Designing a minibinder against Mobile mystery protein A

This site on bacterial Mobile mystery protein A posed a mixed chemical problem. Flexible, positively charged arginines lay alongside small residues and aliphatic side chains, so a binder had to cover nonpolar surface while accommodating charged and polar groups. Every structure and binding effect described here was computed rather than measured.

Target sequence: MRAIQRRQARQALDDRFGKLERSALAAPRMGWIRAIRDALGLSTRQLADRLDVSGPAVTGLEASERAGTIQLDTLRRVAAAMECEVVYALVPRSGSLEAVVLKRAEQAAVLELKRLNTTMRLEDQGLDAQRLRAALVNLTHTLQDSSRIWDEPLKHRS

Starting 88-residue binder: MDPELQEILDAVDDKFVALIDEAIAAYRAKNPEYFEGEDGSLEGEERAFPGDPPDGAEFMRIIEELDRRYDEEVERETEAWERRKGLQ

Co-folded model of the target and the binder:
């Protein structure tokens, strides 16, 4: 996929994210299953009957939803039993996919400029602060369109 | 909803989630064989939490009592908050 197509895809998704109110999608503390069946007046036993499982199994499903261990297809089946559907999204933590790429590109640019500036200082040719900032902006812009910004490991496993 | 009332009811929710999770932990401790291979599917949850007597029925009675206490506490806290605000 070309860099232009990747940028256009990020912009299209970021437009969708700008229309989302994340607080409306946050699960109730008791979980969506419990909150919805309470609002509908469905008891644990009545929901169990609609799912053809035991009452204890419904309690287990509600706990699995809160813990994030419920399978998505199971959550959809439970939602359907309450005449609901599951809607979800993956949303960027930094607010946009453009911000994700920009941050990653900046991190890569900083590491490269540190390596380069260390070499230049050993040769008594280091850049002043203003020139380093300009080089950082230019290198970040260059790297934004490169998938290689993802090649560097960010974590250690112990 | 008023932010103060929301905070009060969130605390009630947190309390009863903890009580429900405690009941689940006790049930699991009595019935460890049911939880082997639990996978978050409908079939896995039915295997882990069977309804057959005696432990399943006892577990369900405990949960139903917690549900009654929860509803009562939500009602009491909401009414107490309304009285403090003069909304009666």
């Amino acid at each position: 996929m070309r860099a232009i197509q990747r940028r256009q895809a990020r912009q299209a998704l970021d437009d969708r994210f700008g229309k989302l109110e994340r607080s409306a999608l946050a699960a109730p503390r008791m979980g969506w299953i419990r909150a919805i069946r309470d609002a509908l007046g469905l008891s644990t036993r009545q929901l169990a009957d609609r799912l053809d499982v035991s009452g204890p199994a419904v309690t287990g499903l509600e706990a699995s939803e809160r813990a994030g261990t419920i399978q998505l297809d199971t959550l959809r089946r439970v939602a359907a039993a309450m005449e609901c559907e599951v809607v979800y999204a993956l949303v960027p933590r930094s607010g946009s996919l453009e911000a994700v790429v920009l941050k990653r590109a900046e991190q890569a640019a900083v590491l490269e400029l540190k390596r380069l500036n260390t070499t230049m200082r050993l040769e008594d040719q280091g850049l002043d602060a203003q020139r380093l900032r300009a080089a950082l902006v230019n290198l970040t812009h260059t790297l934004q369109d490169s998938s290689r910004i993802w090649d560097e490991p960010l974590k250690h496993r112990s | 909803m008023d932010p103060e009332l929301q905070e009060i009811l969130d605390a009630v929710d947190d309390k009863f989630v903890a009580l429900i999770d405690e009941a689940i932990a006790a049930y699991r401790a009595k019935n460890p064989e049911y939880f082997e291979g639990e996978d978050g599917s409908l079939e896995g949850e039915e295997r882990a939490f069977p309804g057959d007597p005696p432990d399943g029925a006892e577990f369900m009675r405990i949960i139903e009592e917690l549900d009654r206490r929860y509803d009562e506490e939500v009602e009491r806290e909401t009414e107490a908050w309304e009285r403090r605000k003069g909304l009666q």

Binder helix 1 lay against target R29, M30 and R66. Helix 2 and its flanking loops contacted target residues between V53 and R77, while helix 3 reached target M30, R34, R45 and the surface around P56. All mutations below were in the binder, each variant being compared with its parent, the best design up to that point.

1. D39→M and L42→V were made together. Loop residue D39 had hydrogen-bonded through its backbone to target Q71, and L42 in helix 2 had nestled among target V53, L61, T74 and R77. Relative to the parent, the pair was predicted to be neutral for binding and was not kept. M39 grazed target T69, while V42 retained target V53 and R77, perhaps enough to seat the helix.

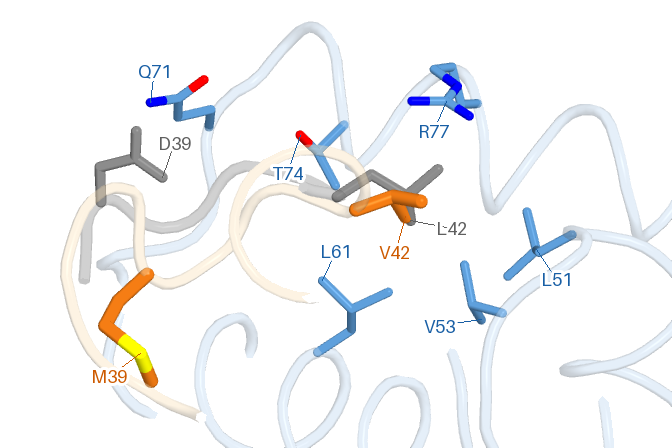
L42→V and D39→M, with old side chains gray, new ones orange, and target residues including V53, L61, Q71 and R77 blue. Throughout, dashed lines are the polar contacts of just the one model drawn; the discussion ignores those that don't recur across predictions.

2. D13→F replaced a helix 1 aspartate that had rested against target R29 and M30. Once it was made, the modelled interaction was severely undermined, and the parent stayed. No reliable pose emerged; the ring may have been too bulky, or a poor substitute for negative charge beside an arginine.

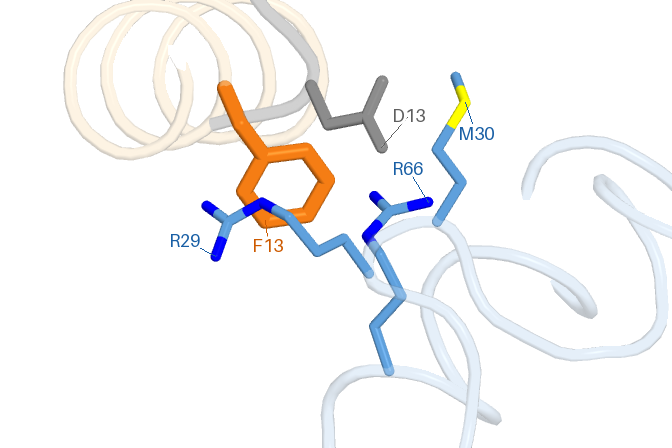
D13→F with target R29, M30 and R66.

3. F59→W enlarged a helix 3 ring that had lain on target P56 and T59. Predicted engagement with the target faded sharply, and the variant was dropped. It could not be placed with confidence, possibly because this spot lacked room for an indole.

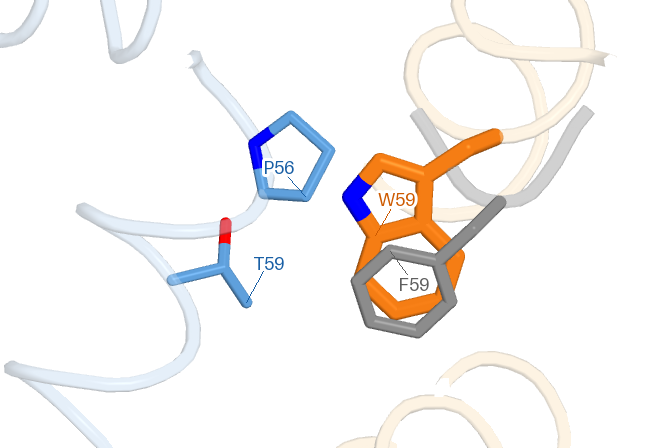
F59→W with target P56 and T59.

4. I20→S in helix 1 came with S41→Q in a loop. I20 had brushed target M30, R34, T59 and R66, and S41 had skimmed target L61, Q71 and T74. Computed affinity turned out much lower, so neither was kept. S20 grazed only target R66, and Q41 target Q71 and T74. Binder I24 gained target A63, but binder G40 lost its backbone hydrogen bond to target Q71, and binder E46 its packing against target V53. Either mutation could have shifted the binder.

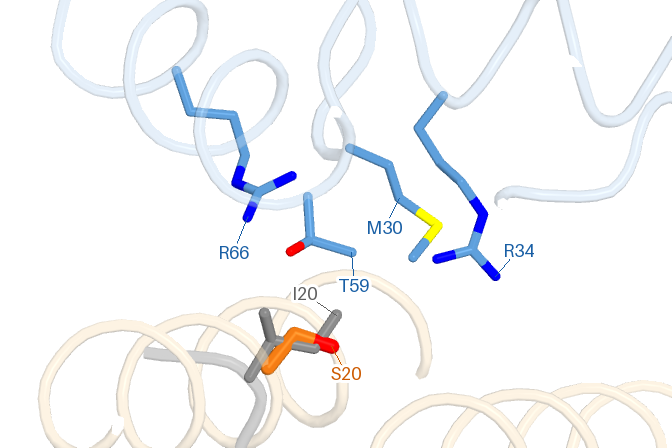
I20→S with target M30, R34, T59 and R66.

5. Y34→R changed a loop residue that had made no lasting target contact. The variant's predicted grip tightened, and it became the parent. The new arginine had no steady target partner either, although binder M60 gained packing against target R45. The effect may have been indirect; the contacts did not explain it.

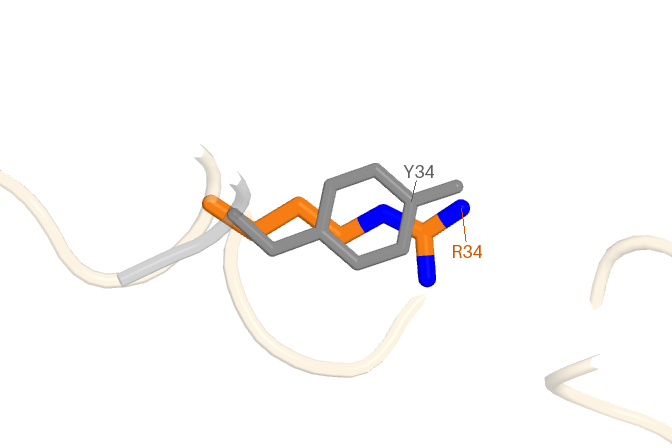
Y34→R, with no target residue near enough to draw.

6. P50→I and I63→Y altered a loop proline that had lightly touched target S54 and P56, and a helix 3 residue that had leaned on target T59. The pair was predicted to be strongly detrimental relative to the parent and was discarded. Y63 kept that contact and added hydrogen bonds to target R34 and R37, while I50 grazed target S54 and binder M60 lost target R45. Lost loop rigidity or added bulk may have outweighed the new bonds.

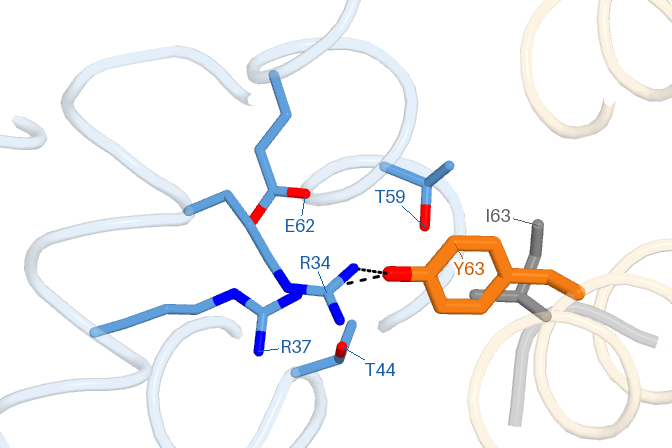
I63→Y with target R34, R37, T44, T59 and E62.

7. E64→Q and D67→K removed helix 3 acids that had formed salt bridges with target R45 and R34, respectively. With both made, the computed interaction was badly weakened, and the parent stood. There was no trustworthy pose. Neutralizing one charge and reversing the other probably suited these arginines poorly, though the effects could not be separated.

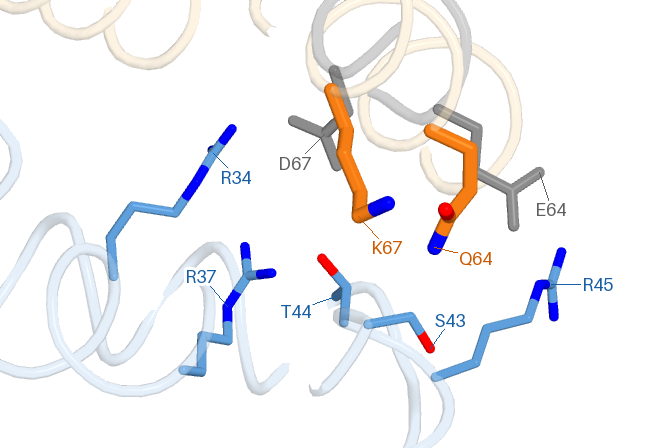
D67→K and E64→Q laid onto the parent's pose, with target R34, R37 and R45.

8. S41→Y and D67→Y replaced the loop serine bordering target Q71 and T74, and the aspartate paired with target R34. Modelled engagement fell steeply, and neither was retained. The binder's position was left uncertain; crowding by either ring, or the lost charge, could have been responsible.

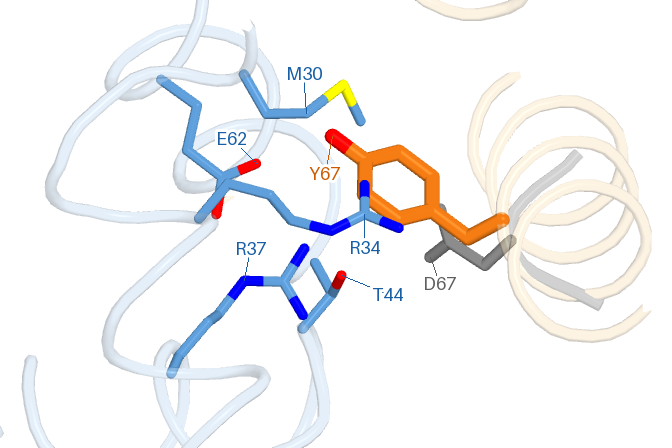
D67→Y laid onto the parent's pose, with target M30, R34 and R37.

9. Q6→L in helix 1 accompanied E45→M in helix 2. Q6 had lacked a steady target contact, whereas E45 had lain against target G60 and L61 and hydrogen-bonded to target S64. Predicted affinity turned out higher, and both joined Y34→R in the new parent. L6 stayed off the interface, while M45 gave up the hydrogen bond and covered target A57, G60 and L61. Methionine plausibly suited this nonpolar patch better than a carboxylate, which is costly to strip of water, but neither mutation was tested alone.

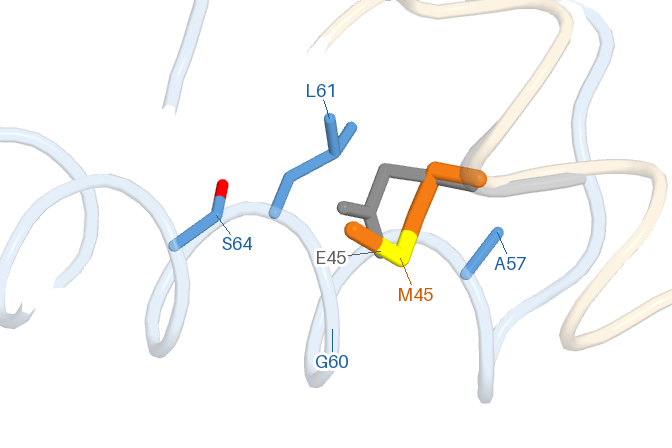
E45→M with target A57, G60, L61 and S64.

10. E46→A shortened a helix 2 side chain that had touched target V53 and hydrogen-bonded to the backbone of target S54. The modelled grip neither tightened nor loosened, and E46 was retained. Alanine only skimmed target V53 and A57, suggesting that the glutamate's contacts had brought little net benefit.

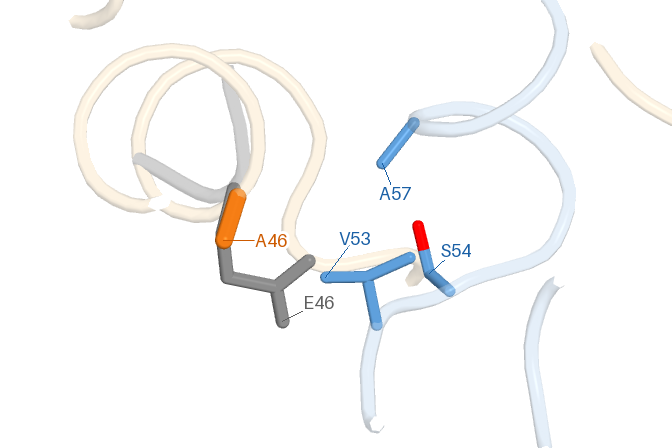
E46→A with target V53, S54 and A57.

11. Y70→T removed a helix 3 ring that had rested on target M30. It was predicted to be neutral relative to the parent and was not adopted. Threonine made no persistent target contact, so that packing was probably dispensable.

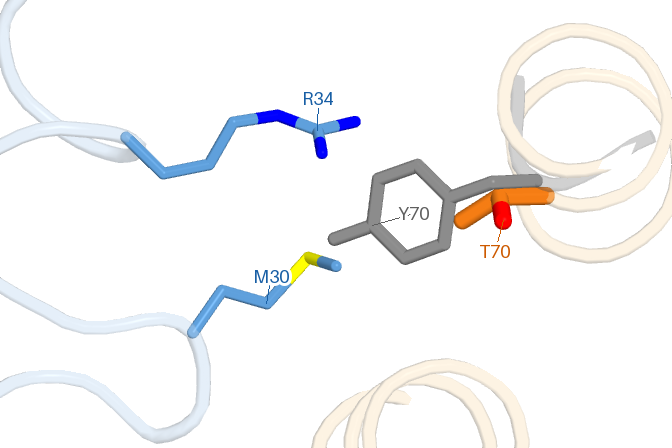
Y70→T with target M30 and R34.

12. F49→L changed a loop residue that had covered target P56, A57 and G60, with a backbone hydrogen bond to target S54. Once it was made, the predicted interaction was preserved, and the parent remained. L49 kept target P56 and S54 and bonded backbone to backbone with target A57, while binder E46 added a hydrogen bond to target S54. Backbone bonding needs no ring, which may explain the tolerance.

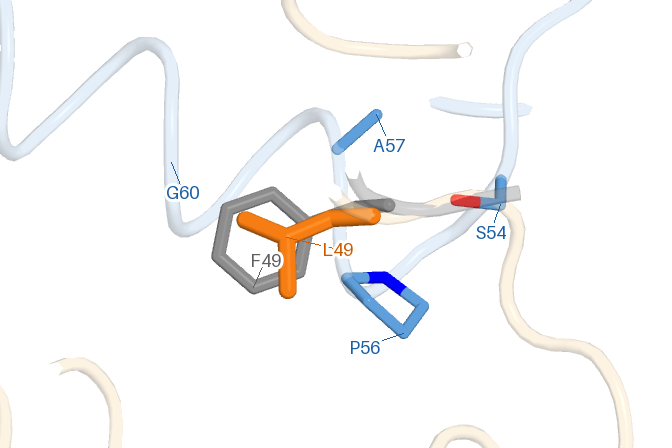
F49→L with target S54, P56, A57 and G60.

13. D39→E and S41→V flanked binder G40. The D39 backbone had bonded to target Q71, and S41 had brushed target Q71 and T74. Predicted engagement faded greatly, and the pair was dropped. Neither new residue held a target contact; binder G40 lost its hydrogen bonds to target Q71 and T74, and binder L42 left target V53. Binder I24 gained target T59, and binder E46 a salt bridge to target R77. The loop probably rearranged, perhaps because branched valine restricted its backbone, though the glutamate could have contributed.

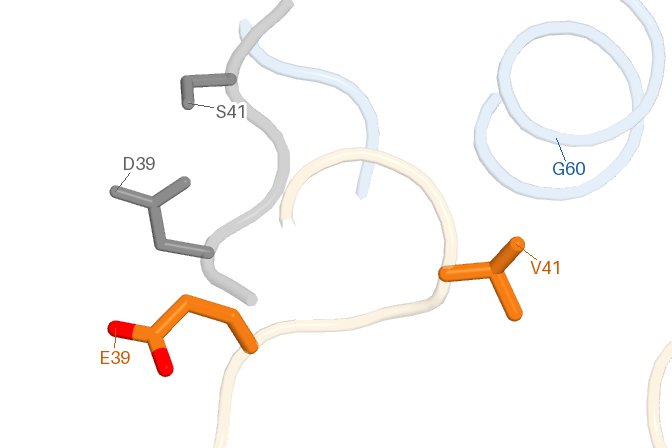
D39→E and S41→V with target G60, the parent laid onto the variant's pose.

14. M60→W enlarged a helix 3 residue that had contacted target R45, G55 and P56. Computed affinity came out essentially unchanged, so M60 stayed. Tryptophan kept those partners and added target T44, but binder F59 lost target T59, possibly cancelling the gain.

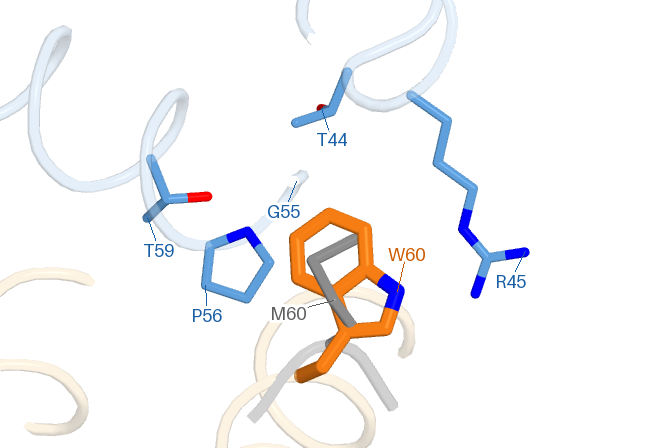
M60→W with target T44, R45, G55, P56 and T59.

15. V17→I and M45→F added bulk where helix 1 had met target M30 and R66, and where helix 2 had met target A57, G60 and L61. The predicted grip held steady, and neither was carried forward. I17 added target R29, and F45 traded target A57 for S64 and T74. Binder I24 gained target T59 while binder L42 lost target L61, so packing seemed redistributed without net benefit.

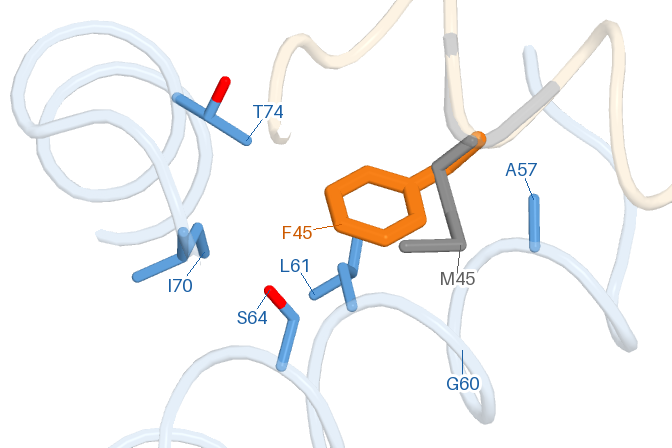
M45→F with target A57, G60, L61, S64 and T74.

16. D67→Q neutralized the helix 3 acid that had formed a salt bridge with target R34. Relative to the parent, it was predicted to be neutral for binding and was not kept. Glutamine hydrogen-bonded to the same arginine, suggesting that an uncharged polar partner sufficed.

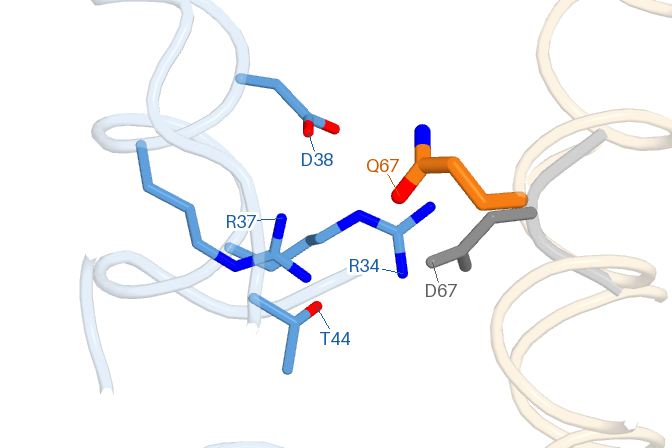
D67→Q with target R34, R37, D38 and T44.

The best design was variant 9, carrying Q6→L, Y34→R and E45→M. It was predicted to bind far better than the start, with a confidently modelled interface.

Final sequence: MDPELLEILDAVDDKFVALIDEAIAAYRAKNPERFEGEDGSLEGMERAFPGDPPDGAEFMRIIEELDRRYDEEVERETEAWERRKGLQ

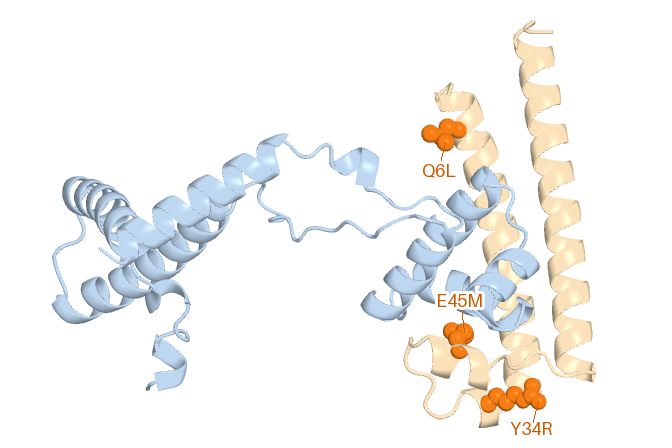
The final complex, with the target pale blue, the binder pale orange, and the Q6→L, Y34→R and E45→M side chains as orange spheres.

Overall, the predictions favored a nonpolar center bordered by acidic or polar partners for the target's arginines. Binder L42, M45, F49, F59, M60 and I63 covered the surface around target V53, P56, T59 and L61. Binder D10 and D14 paired with target R29, and binder D21, E43, E64 and D67 with target R66, R77, R45 and R34, respectively, though most of these bridges went untested. Binder positions 17, 42, 45, 49 and 60 accepted other hydrophobic residues, 67 accepted glutamine, and 46 and 70 could be trimmed. Away from the interface, arginine was favored at binder position 34.

The predictions argued against phenylalanine at binder position 13 and tryptophan at 59. From paired mutations only, they also favored keeping P50 with I63, avoiding E64→Q with D67→K, and preserving S41, in the loop whose backbone met target Q71 and T74.